Scientist: The target is glucosamine 6-phosphate N-acetyltransferase from Aspergillaceae: MPFTTHLLPPPAPNSKGTPKFTLPTRTTPDPPTNPRLLTDALTIRQTVFIDEQHCSAEEEIDADDGRSWHWVVYHTPEPTASTPAGAHPPNQQPPQADATERSDRTPVATIRLVPPPNIHEHHNHNRNGTGNGDGAEQEQEQEQEQEPYIKLTRVAVLREYRGYGLGRAVVETALAWAREHAREIDAASAAYASVEGKEKDGAGVVVARPLWNGLVLVHAQTQVEKMYERCGFVTDEGMGRWDENEIEHLGMWRRLVLE

The starting nanobody, numbered sequentially, is: QVQLQESGGGSVQAGGSLRLSCVASGSTFPIGFFDWYRQAPGKQRELVAGITKSGTPAYGDFVKGRFTISRDNAKNTVYLQMDSLKPEDTAVYYCAALTFDPYYNFSLYWGHGTQVTVSS

Colleague: All structures and outcomes here are computed predictions, not laboratory measurements.

Scientist: The first step swaps F33Y in the binder's CDR1, plus N105Q and F106M in CDR3. Phe33 touches target Glu172, Asn105 meets Thr5, and Phe106 covers Thr5, Val73, Ala169 and Thr173.

Colleague: This ranks far higher and becomes the parent. Tyr33 also reaches target Arg168, while Gln105 only grazes Thr5 and His6. Met106 keeps the old contacts and adds backbone hydrogen bonding with Thr5. Its flexibility may let the loop settle against that strand, though the swaps share the credit.

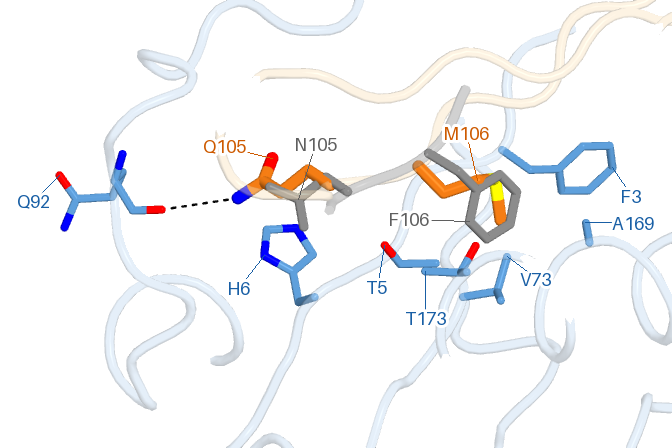
F106M and N105Q near target Thr5, Val73 and Thr173, with old side chains gray, new ones orange and target residues blue. In every panel, a dashed line is a polar contact in that particular model; the description keeps to bonds found in a majority of the models.

Scientist: What about G32Y in CDR1 with T99E in CDR3? Neither old residue has a steady target contact.

Colleague: Predicted binding is greatly improved, so both carry forward. Tyr32 hydrogen-bonds to target Arg179, while Glu99 makes no lasting contact. Binder Arg45, Leu98 and Met106 gain contacts too, suggesting a better overall fit.

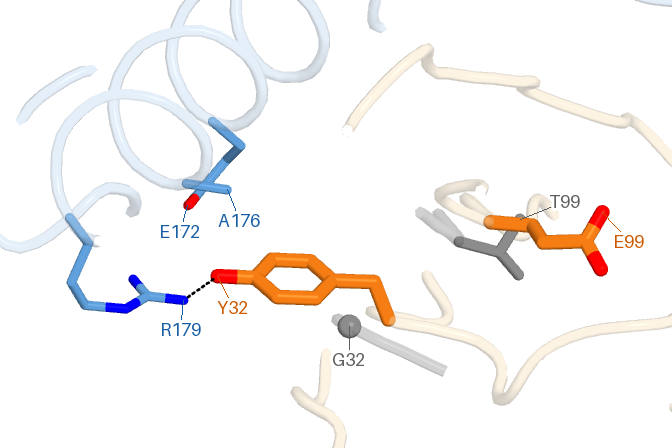
G32Y and T99E, with target Glu172, Ala176 and Arg179.

Scientist: Next are Y104W and M106H in CDR3. Tyr104 lies against target Ala176, Trp177 and Glu180, hydrogen-bonding to the last. Met106 now also touches Phe3.

Colleague: The pair underperforms badly in silico. Trp104 meets Trp177 and His181 but loses that bond. His106 keeps a backbone bond to Thr5 but nestles only against Thr173. Polar histidine probably suits this largely nonpolar patch poorly.

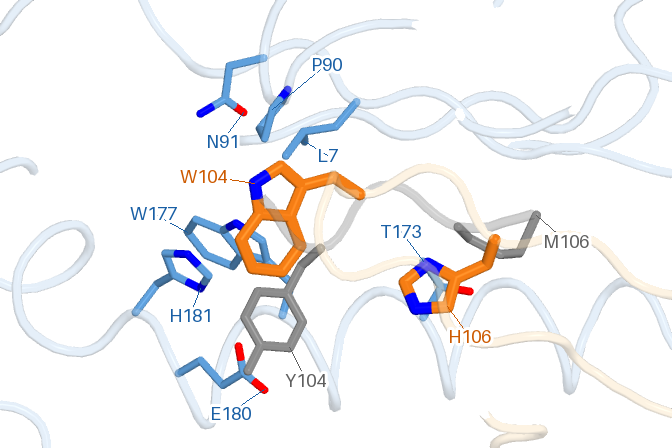
M106H and Y104W, with target Thr173, Trp177, Glu180 and His181.

Scientist: And Y32D with CDR3's L108M and Y109F? Tyr32 bonds to target Arg179, Leu108 meets Phe3 through backbone and side chain, and Tyr109 touches Pro2.

Colleague: That is far inferior by the score. Asp32 loses contact, and Met108 keeps only the backbone bond, though Phe109 still touches Pro2. Binder Met106 also leaves Phe3, so poorer burial of that ring may contribute.

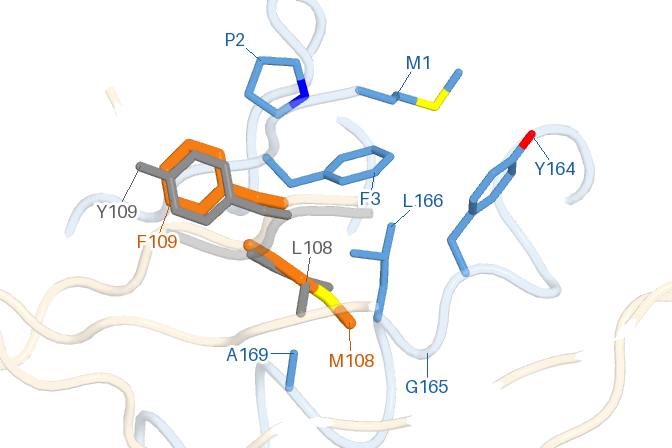
L108M and Y109F, with target Pro2 and Phe3.

Scientist: How about T28I in CDR1 and P102S in CDR3, where neither residue steadily touches the target?

Colleague: They outperform the parent in silico, and both stay. Neither new residue makes steady contact. Binder Phe100 gains target Glu172 and Trp110 gains Phe3, while Tyr32 and Tyr104 lose their hydrogen bonds. The contacts don't clearly explain the gain.

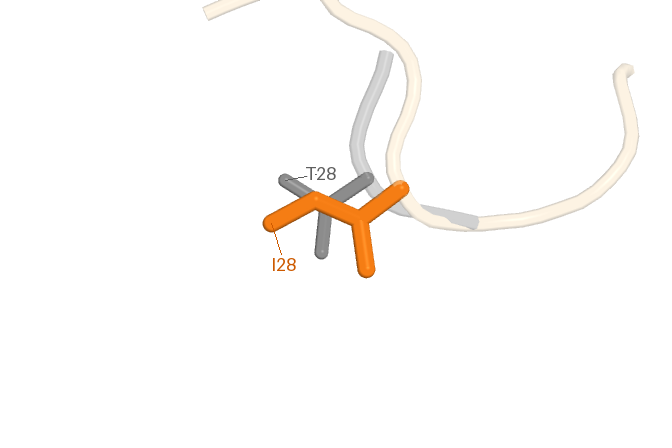
T28I, with no target residue close enough to draw.

Scientist: Then come D101G and L108F in CDR3. Asp101 has no stable contact, and Leu108 still holds target Phe3.

Colleague: Predicted binding is reduced. Phe108 adds target Gly165, Leu166 and Ala169, but binder Phe100, Gln105 and Met106 each lose a contact. The larger ring may displace its neighbors, or Gly101, still away from the target, may loosen the loop.

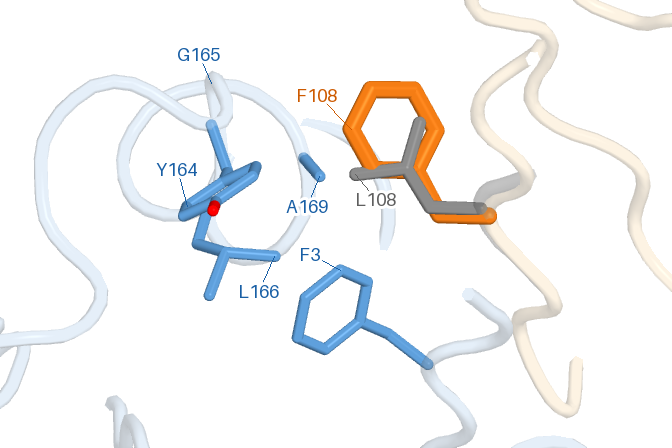
L108F, with target Phe3, Gly165, Leu166 and Ala169.

Scientist: What of Y33V and Y104F? Tyr33 rests on target Arg168, and Tyr104 on Ala176, Trp177, Glu180 and His181.

Colleague: The variant ranks lower. Both replacements keep those partners, although binder Trp110 loses target Phe3. Smaller valine may cover Arg168 less well, but the contacts leave the cause open.

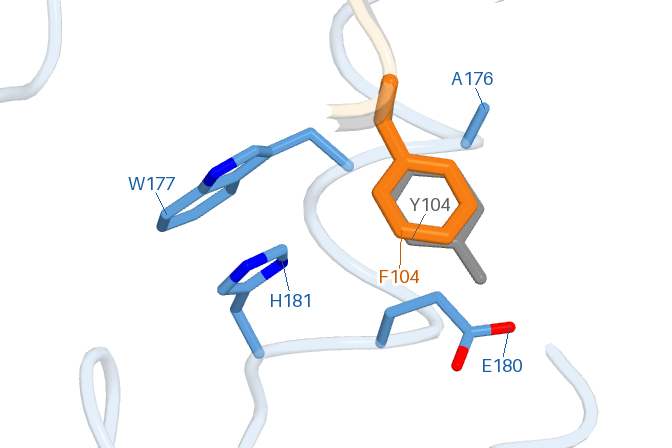
Y104F, with target Ala176, Trp177, Glu180 and His181.

Scientist: Now Y32T with CDR3's L98I. Tyr32 only brushes target Glu172 and Arg179, and Leu98 sits against Ala169.

Colleague: This one underperforms in silico. Thr32 has no steady partner, and Ile98 keeps Ala169. Binder Met106 and Trp110 both lose target Phe3, so branching near the backbone may subtly disturb the loops.

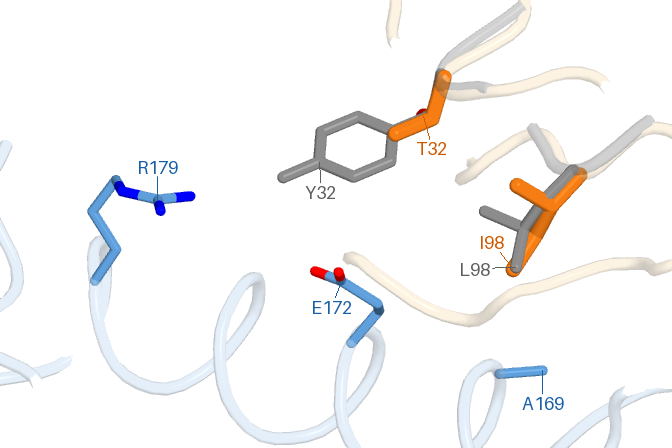
L98I and Y32T, with target Ala169, Glu172 and Arg179.

Scientist: Suppose CDR3 takes F100Y, Y103R and Y104H. Phe100 covers target Glu172, Thr173 and Ala176, Tyr103 skims Trp177, and Tyr104 spans Ala176, Trp177, Glu180 and His181.

Colleague: Predicted binding is sharply reduced. Tyr100 retains only Ala176, Arg103 has no steady contact, and His104 moves to target Leu7. The loop seems to lose its seat on the helix.

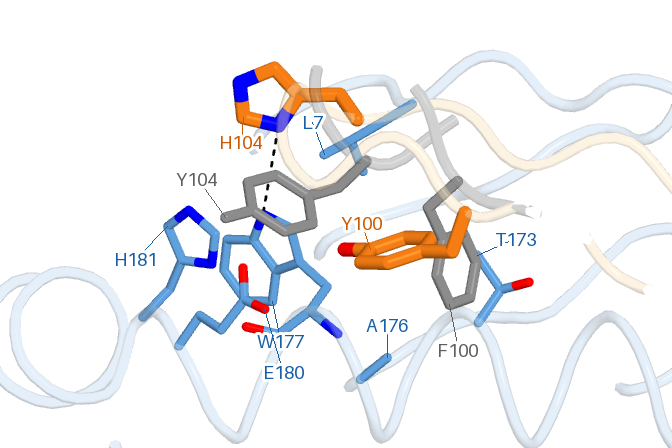
Y104H and F100Y, with the old binder overlaid on the new pose, near target Leu7, Ala176 and Trp177.

Scientist: And F100Y with Y33D? Phe100 has those same partners, and Tyr33 leans on target Arg168.

Colleague: It ranks far lower, and its placement is too uncertain to assign contacts. Aspartate might be repelled by target Glu172, and the added hydroxyl at binder position 100 may fit poorly.

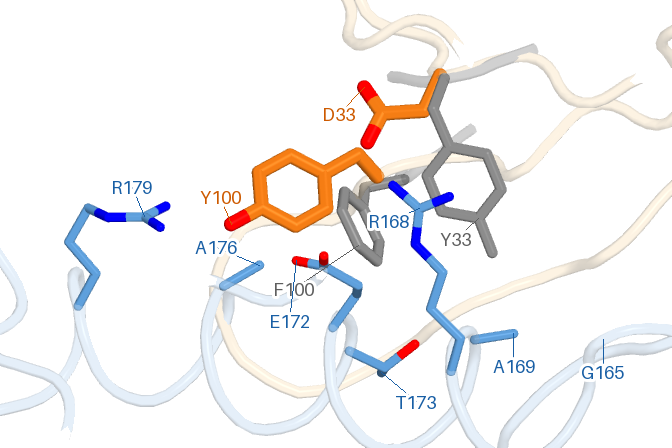
F100Y and Y33D, overlaid on the parent's pose, with target Arg168, Glu172, Thr173 and Ala176.

Scientist: What happens with Y103N and Y104L? Tyr103 grazes target Trp177, while Tyr104 lies along the helix from Ala176 to His181.

Colleague: Predicted binding is essentially unchanged, so the parent stays. Asn103 still grazes Trp177, and Leu104 holds Trp177 and Glu180. Apparently neither ring is essential.

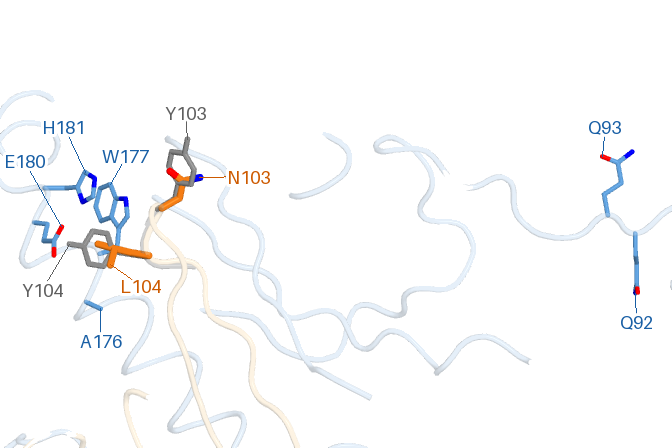
Y104L and Y103N, with target Trp177, Glu180 and His181.

Scientist: And the reverse at those same tyrosines, Y103L and Y104N?

Colleague: It comes out about level by the score and isn't kept. Leu103 brushes target Trp177, and Asn104 meets Ala176 and Trp177. This edge seems to accept polar or nonpolar side chains.

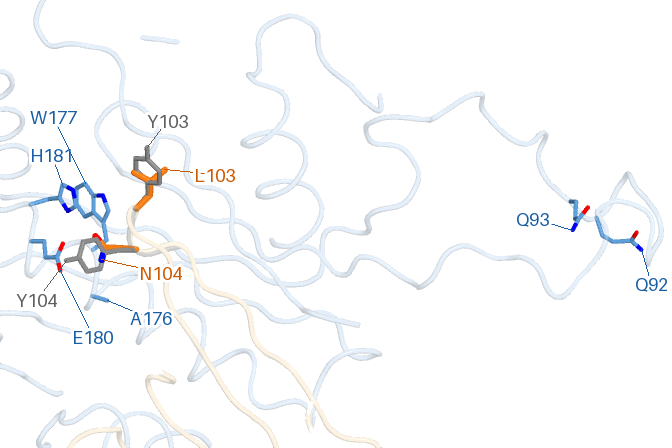
Y104N and Y103L, with target Ala176, Trp177 and Glu180.

Scientist: Consider Y32L, F100Y and, in CDR2, A58Y. Tyr32 lightly touches target Glu172 and Arg179, Phe100 covers Glu172, Thr173 and Ala176, and Ala58 just reaches Arg230.

Colleague: The combination is much inferior by the score. Tyr58 leans on Arg230, but the binder shifts. Leu32 only skims Glu172 and Ala176, and Tyr100 again keeps just Ala176. Every variant with F100Y falls steeply, suggesting the hydroxyl is unwelcome, though that swap never appears alone.

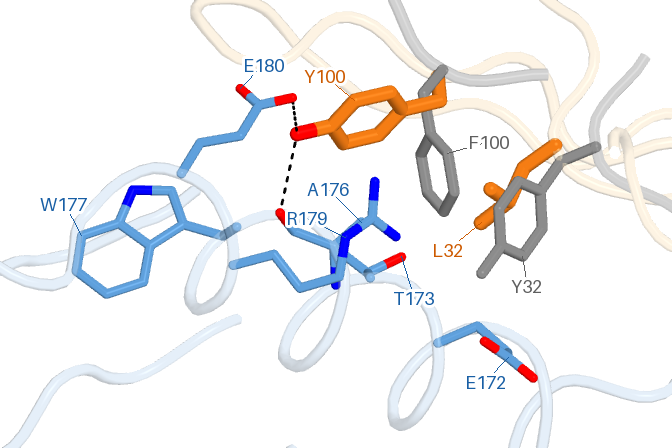
F100Y and Y32L, with target Glu172, Thr173, Ala176 and Arg179.

Scientist: What about Y32K and Y104Q? Tyr32 brushes target Glu172 and Arg179, and Tyr104 contacts Ala176, Trp177, Glu180 and His181.

Colleague: They rank about even with the parent, which stays. Lys32 grazes Glu172, while Gln104 touches Ala176 and Trp177 and hydrogen-bonds to Glu180. Long polar side chains seem able to stand in for these rings.

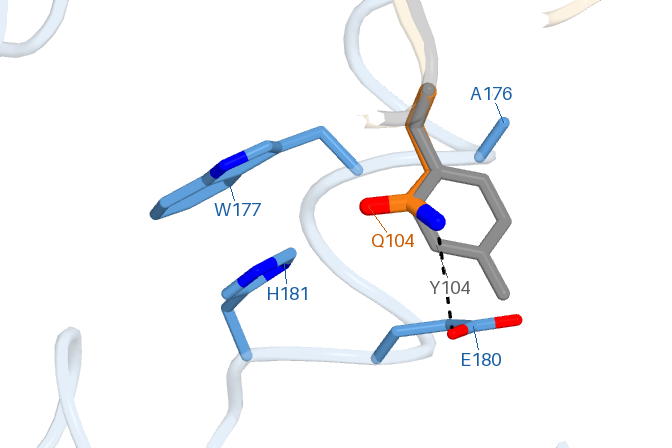
Y104Q, with target Ala176, Trp177, Glu180 and His181.

Scientist: Which design comes out best overall?

Colleague: The parent from step five, carrying T28I, G32Y, F33Y, T99E, P102S, N105Q and F106M. It ranks far above the start, with a confidently predicted interface: QVQLQESGGGSVQAGGSLRLSCVASGSIFPIYYFDWYRQAPGKQRELVAGITKSGTPAYGDFVKGRFTISRDNAKNTVYLQMDSLKPEDTAVYYCAALEFDSYYQMSLYWGHGTQVTVSS

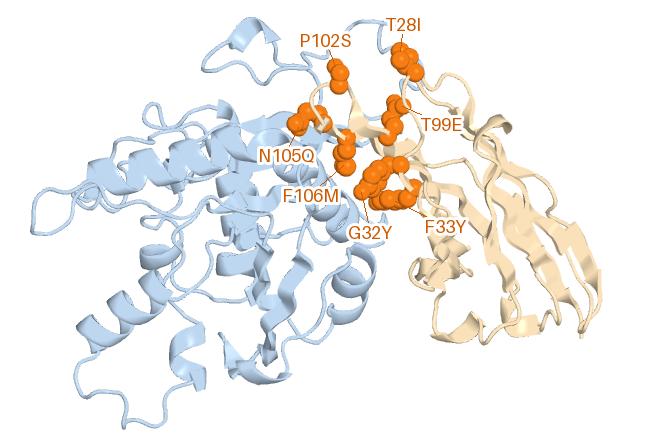
The final complex, with the target pale blue, the binder pale orange and changed side chains as orange spheres.

Scientist: So what does this target want?

Colleague: The predictions favor a CDR3 that hydrogen-bonds to the backbone of target Phe3 and Thr5 and lays nonpolar side chains across that strand and the neighboring helix. On the binder, that means flexible Met106, Leu98, Leu108, Trp110 and hydroxyl-free Phe100. Binder Tyr33 and Asp35 supply a ring and a negative charge for target Arg168. In the framework, Asp61 pairs with target Lys226, Leu47 meets Arg230, and Arg45 bonds to Gly163 and Tyr164.

Binder positions 103 and 104 tolerate several smaller residues, and 32 accepts tyrosine or lysine. The predictions argue against tyrosine at 100, histidine at 106, aspartate at 32 or 33, and replacing Leu108, although each of those comes with other swaps.